Student: The target is an oxidoreductase from Streptomycetaceae, possibly one domain of it: MDHVACRGGENFLKVWSHSGGRDSVDCYANRGRTNFGGWWVDRISTGNNDLIYYDENGDSVKIERWHDITFPNRPPKVSTIEIL

The starting nanobody, numbered sequentially along its chain, is: QVQLVESGGGPVEAGGSLRLSCAASGRTDSIKSWAWFRQAPGKEREFLSVLSWLNDYTSIADSVKGRFTMSRDPAKITVYLQMNGLKPEDTAVYYCAASKTFLIGDEWRESDFDDWGQGTQVTVSS

Computed backbone of the complex, before any changes:
Amino acid sequence: MDHVACRGGENFLKVWSHSGGRDSVDCYANRGRTNFGGWWVDRISTGNNDLIYYDENGDSVKIERWHDITFPNRPPKVSTIEIL
Amino acid sequence: QVQLVESGGGPVEAGGSLRLSCAASGRTDSIKSWAWFRQAPGKEREFLSVLSWLNDYTSIADSVKGRFTMSRDPAKITVYLQMNGLKPEDTAVYYCAASKTFLIGDEWRESDFDDWGQGTQVTVSS
Repeated sequence: MDHVACRGGENFLKVWSHSGGRDSVDCYANRGRTNFGGWWVDRISTGNNDLIYYDENGDSVKIERWHDITFPNRPPKVSTIEIL
Repeated sequence: QVQLVESGGGPVEAGGSLRLSCAASGRTDSIKSWAWFRQAPGKEREFLSVLSWLNDYTSIADSVKGRFTMSRDPAKITVYLQMNGLKPEDTAVYYCAASKTFLIGDEWRESDFDDWGQGTQVTVSS
């Protein structure tokens, strides 16, 4: 799993998150798993990637490719992300 | 330790409607996603619909889109499949399934689900 520049079109896994008053947008490519650091996730766009993420409550979420999901009220605090 | 019980199946004339119910008992707080599948005689089990409690996400398979609707009762641990415009090719055993994972997507397989009901027969006569 590679952390990549968000340039390069719609194919990347794209994650909008915040922590401590700071916003971040991170893009990823290729199968693999990485720690996400427990940031509050506001939006995910999967692009051409099947995603699973784990939150700090122990819940898992699978999101199929080509979906764009927003978390307006209760953003999850995400510990781990994985492209399947 | 989740039990799922489907109900509401039976014979129906073509063009008719049925509402299937799936009630859960046991450790129902572990259920994050619900699905409906069906299996016609001699065919593989077919995915119809998924409901995930994350963002009230729902998806319905193209083969039944516009005719079938999945919903839940917020006061009960129960999901429904409303089936309208029924056709003889809808004749099948209908299964409810549950997953401990929130599932966001349009195509899911049997292996994505942890618990299954016994099924309810729907028979559509011409």

Tutor: All structures and outcomes here are computed predictions, with no binding measurements behind them.

Student: What does F102T+D106N, in the nanobody's CDR3, do?

Tutor: It gives a large predicted gain and becomes the current lead. Like Phe102, Thr102 forms backbone hydrogen bonds with target Ser60 and Lys62 and touches Val61, but it leaves Asp59. Asn106 keeps the backbone bond to target Glu64 while removing a nearby negative charge. Binder Lys32 loses its salt bridge to target Asp59, and binder Leu54 its contact with Val61. Neither mutation can be credited separately.

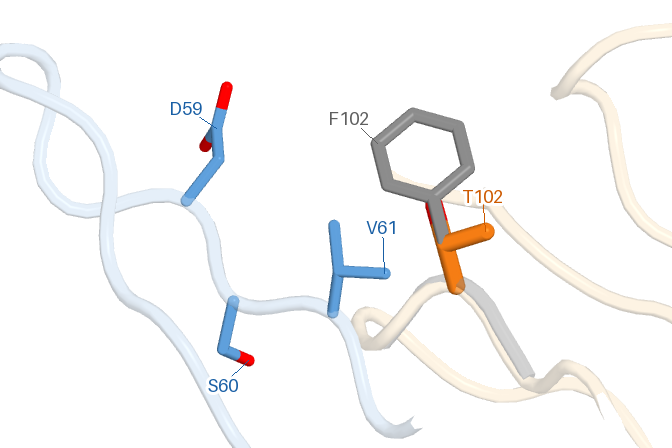
F102T beside target Asp59, Ser60 and Val61, with the old side chain gray, the new one orange and target residues blue. Dashes in these pictures mark polar contacts in a single prediction; the discussion ignores those that don't recur across predictions.

Student: And F113L, further along CDR3?

Tutor: It comes out behind in the prediction. Neither side chain steadily contacts the target, but binder Ile104 loses touch with target His67, so Phe113 may help shape the loop.

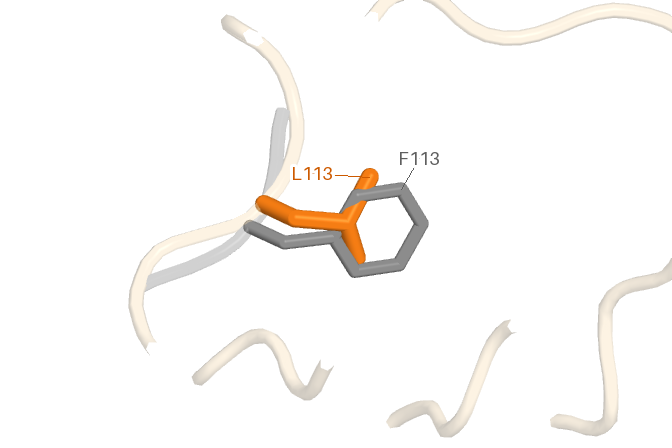
F113L, with no target residue close enough to draw.

Student: What about L54K in CDR2?

Tutor: The modelled interaction gets weaker. Leu54 rests against target Phe71, whereas lysine finds no lasting partner, and binder Ile104 again loses target His67. A nonpolar side chain probably suits that aromatic ring better.

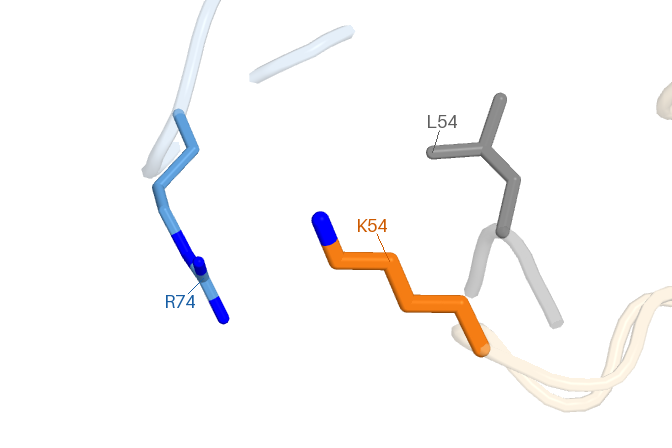
L54K near target Arg74, with the old binder laid onto the new pose.

Student: How does T102P fare?

Tutor: It is a large predicted loss, with no reliable placement on the target. Thr102 pairs its backbone with target Ser60 and Lys62. Proline lacks an amide hydrogen and restricts the backbone, which likely disrupts that pairing.

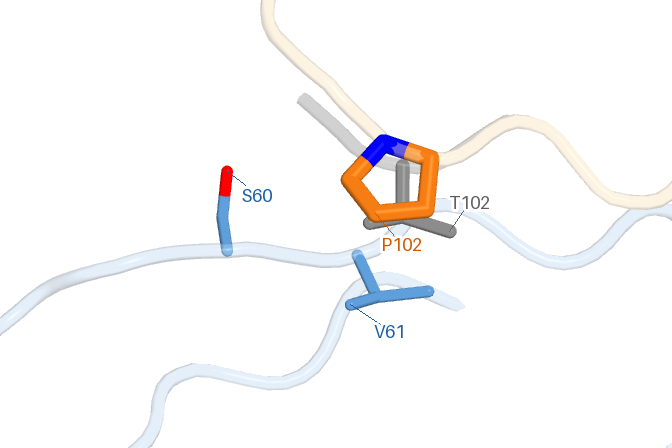
T102P beside target Ser60 and Val61.

Student: And K32F+I104T, spanning CDR1 and CDR3?

Tutor: This design falls far behind in the prediction, and its docking becomes uncertain. Lys32 only grazes target Asp59, while Ile104 bonds to the target backbone at Lys62 and Glu64 and nestles against Ile63, His67 and Ile69. Smaller, polar threonine may fill that patch poorly, though either mutation could be responsible.

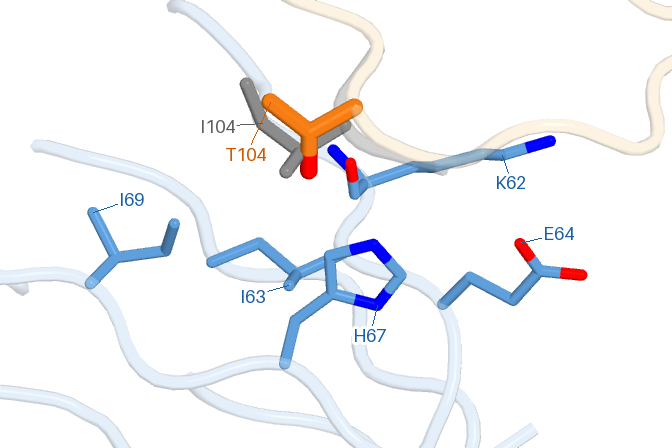
I104T laid onto the earlier design's pose, among target Lys62, Ile63, Glu64, His67 and Ile69.

Student: What happens with D112F in CDR3?

Tutor: The modelled interaction gets much weaker, and no dependable arrangement emerges. Asp112 forms a salt bridge with target Lys62, which uncharged phenylalanine cannot replace.

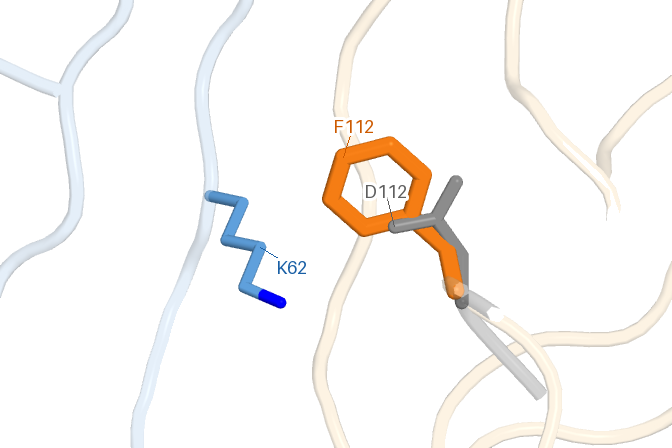
D112F beside target Lys62.

Student: What about E107S, in the same loop?

Tutor: It comes out ahead in the prediction and becomes the current lead. Glu107 puts a negative charge near target Glu64. Serine instead hydrogen-bonds to Glu64 through both backbone and side chain, and binder Trp108 gains contact with it too. Trading repulsion for hydrogen bonds plausibly explains the gain.

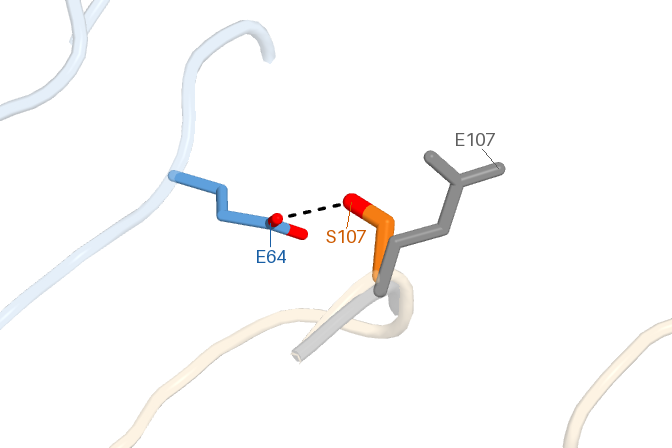
E107S beside target Glu64.

Student: What if N106D restores the original aspartate?

Tutor: The prediction is essentially unchanged, so Asn106 stays. Both residues bond to target Glu64 through their backbone, which may be why the side chain matters little here.

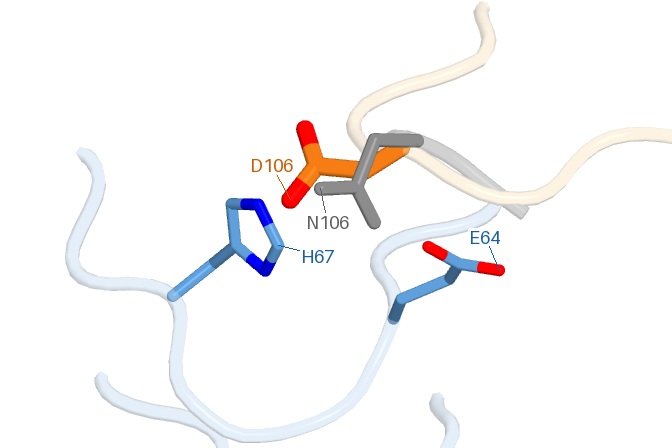
N106D near target Glu64 and His67.

Student: How does D112Y do?

Tutor: It brings a large predicted loss, leaving the binder without a convincing placement. Tyrosine has a hydroxyl but no negative charge, and apparently cannot substitute for the salt bridge to target Lys62.

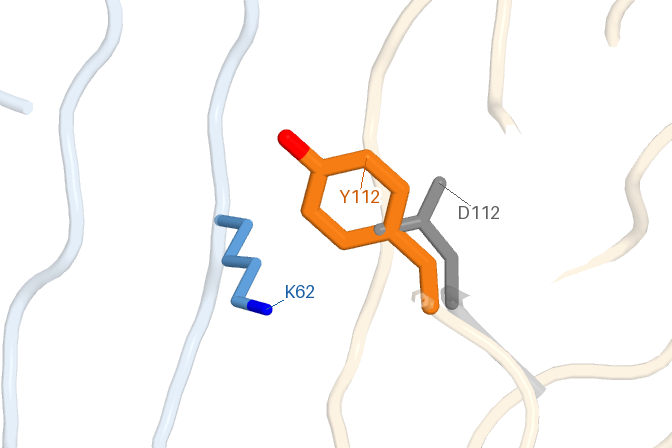
D112Y beside target Lys62.

Student: And T102F+S107E, restoring two starting residues?

Tutor: The modelled interaction weakens sharply. Phe102 keeps the backbone bonds and touches target Asp59 again, while binder Leu54 regains target Val61. Glu107 swaps the hydrogen bonds to target Glu64 for like-charge proximity, and binder Trp108 loses its contact there. Given the earlier E107S result, glutamate probably contributes, but phenylalanine's share is not isolated.

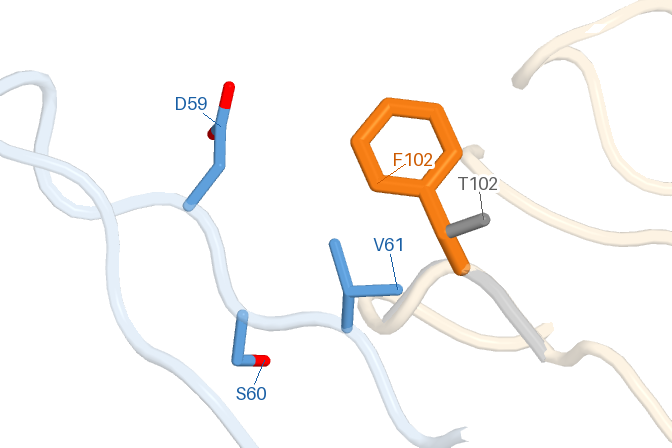
T102F beside target Asp59, Ser60 and Val61.

Student: What does T101P+T102M do in CDR3?

Tutor: It lands far behind in the prediction. Thr101 hydrogen-bonds to target Ser60 and lies against Ser60, Val61 and Lys62, whereas proline retains only the Lys62 contact. Binder Asn55 also loses its bond to the backbone of target Thr70. Met102 preserves threonine's contacts, making proline the likelier cause, though that remains an inference.

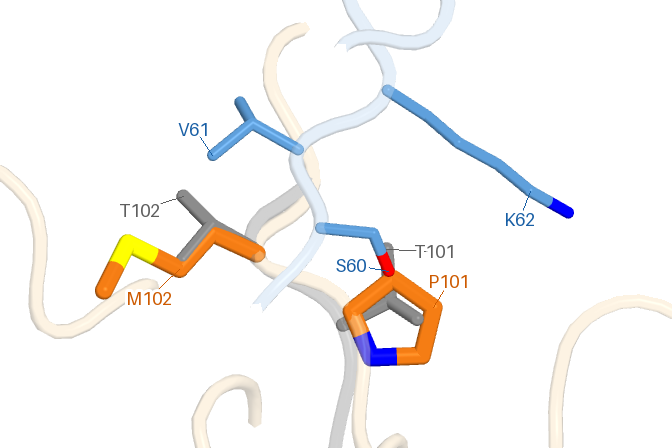
T101P+T102M along target Ser60, Val61 and Lys62.

Student: And G105L, in the middle of that loop?

Tutor: That is a predicted loss. Gly105 just brushes target Glu64 and His67, while leucine presses against Lys62 and Glu64. Binder Asn106 gains hydrogen bonds to target Arg65 and His67, and binder Lys32 regains its salt bridge to Asp59. However, binder Thr101 and Trp108 lose contact with target Lys62, and Ser107 loses its side-chain bond to Glu64. The added bulk seems to rearrange the loop at a net cost.

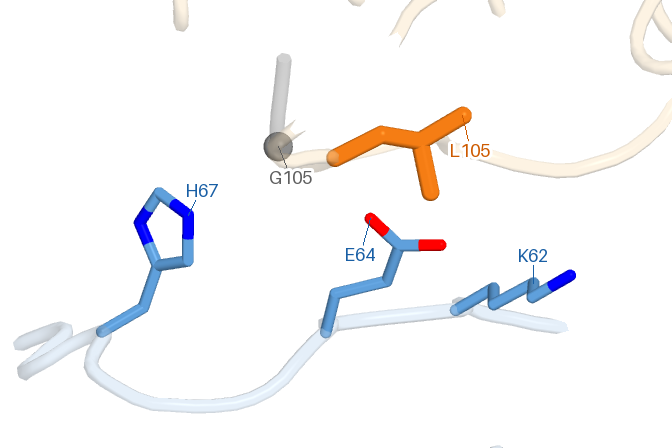
G105L near target Lys62, Glu64 and His67.

Student: What about W53L in CDR2?

Tutor: The modelled interaction gets stronger, making this the current lead. Neither tryptophan nor leucine holds a steady contact with the target, so the contacts do not explain the gain.

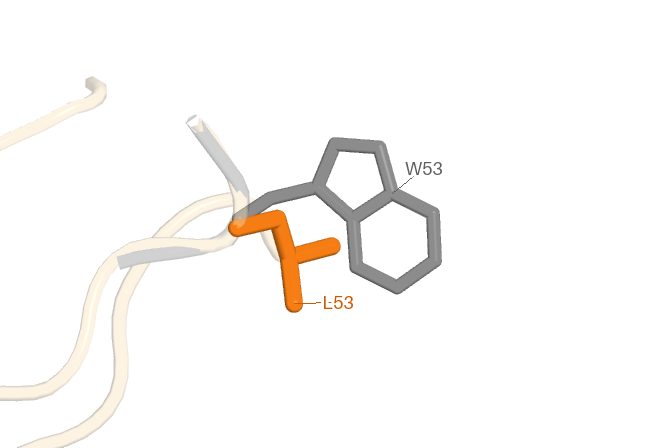
W53L, with no target residue within drawing range.

Student: How does N106D fare on this background?

Tutor: It comes out about level in the prediction, and Asn106 is kept. The backbone bond to target Glu64 persists. Aspartate brings a like charge near Glu64 and binder Ser107 loses its side-chain bond there, but with little apparent cost.

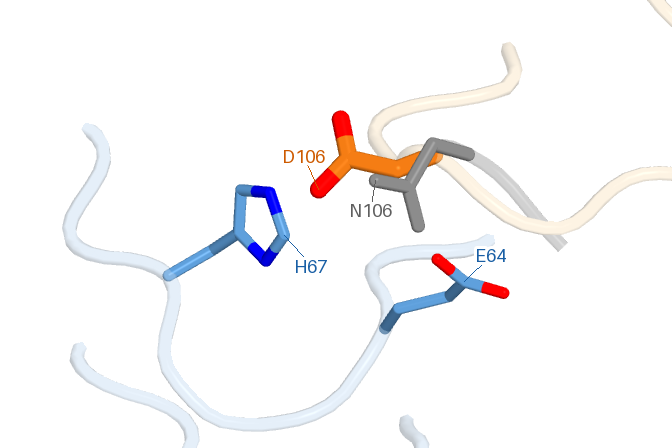
N106D beside target Glu64 and His67.

Student: And S111E in CDR3?

Tutor: There is no appreciable predicted change, so Ser111 stays. Neither residue engages the target consistently, which fits a position tolerant of added charge.

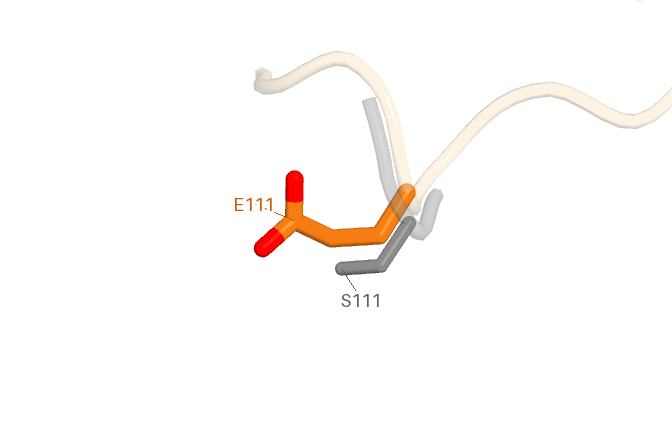
S111E, with no target residue near enough to show.

Student: What does Y57D+N106D do across CDR2 and CDR3?

Tutor: It produces a large predicted loss. Tyr57 lightly touches target His67, while Asp57 has no stable contact. Asp106 keeps its backbone bond but sits near the like charge of target Glu64, and binder Asn55 loses its bond to target Thr70. Since N106D alone changes little on this lead, the evidence points to Y57D or the combination.

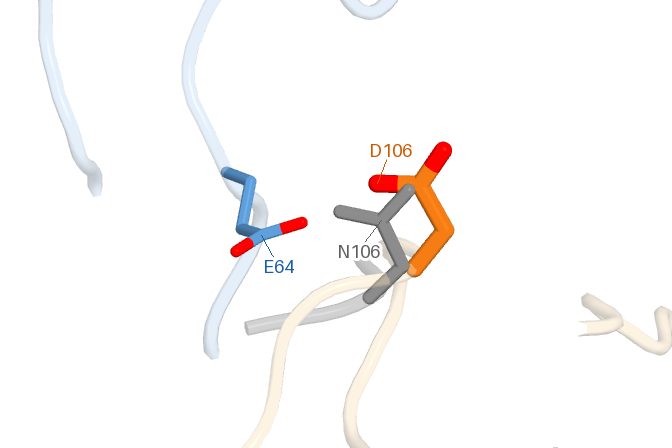
N106D beside target Glu64.

Student: What about D112I?

Tutor: The modelled interaction becomes far weaker. Isoleucine scarcely reaches target Lys62, so the salt bridge is gone, and binder Ser107 loses its side-chain bond to target Glu64. Together with phenylalanine and tyrosine, this suggests that position 112 needs its charge, its small size or both.

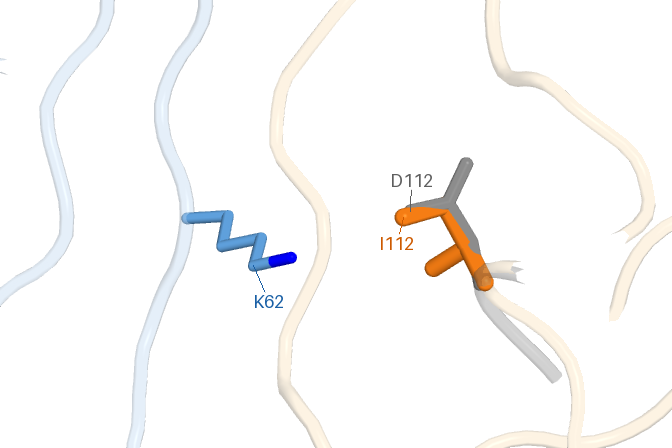
D112I beside target Lys62.

Student: Which design is best overall?

Tutor: The one carrying W53L+F102T+D106N+E107S, which is far ahead of the start in the prediction and has a confidently modelled interface: QVQLVESGGGPVEAGGSLRLSCAASGRTDSIKSWAWFRQAPGKEREFLSVLSLLNDYTSIADSVKGRFTMSRDPAKITVYLQMNGLKPEDTAVYYCAASKTTLIGNSWRESDFDDWGQGTQVTVSS

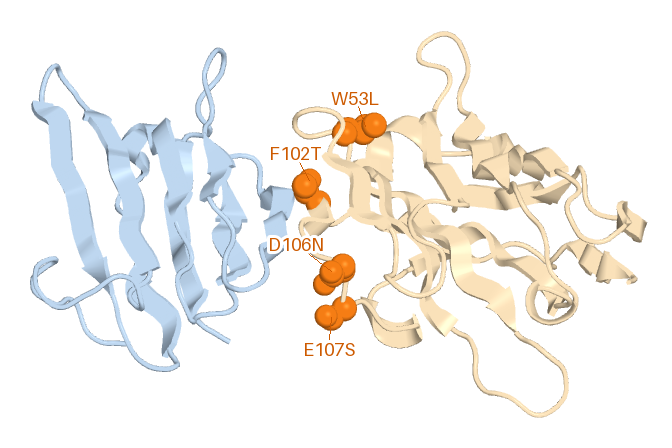
The whole final complex, with the target pale blue, the binder pale orange and side chains that differ from the start as orange spheres.

Student: So what does this target want from a binder?

Tutor: The predictions favor a CDR3 that pairs its backbone, through positions 102 and 104, with the target stretch from Ser60 to Glu64. The preferred side chains are threonine at 101 to hydrogen-bond with target Ser60, threonine at 102 beside Val61, and hydrophobic isoleucine at 104 against Ile63, His67 and Ile69, although evidence for these comes largely from paired mutations.

They also favor matching the target's charges. Binder Asp112 pairs with target Lys62, against which binder Leu103 and Trp108 also rest, while small, polar Ser107 suits target Glu64. In CDR2, nonpolar Leu54 meets target Phe71 and Asn55 bonds to the backbone of Thr70. Binder Leu53 and Phe113 are preferred despite lacking steady contacts, whereas position 106 accepts asparagine or aspartate, and 111 serine or glutamate.

The predictions argue against proline in the pairing segment, bulk at 105, a negative charge at 107, lysine at 54, probably aspartate at 57 and, most consistently, a bulky uncharged residue in place of Asp112.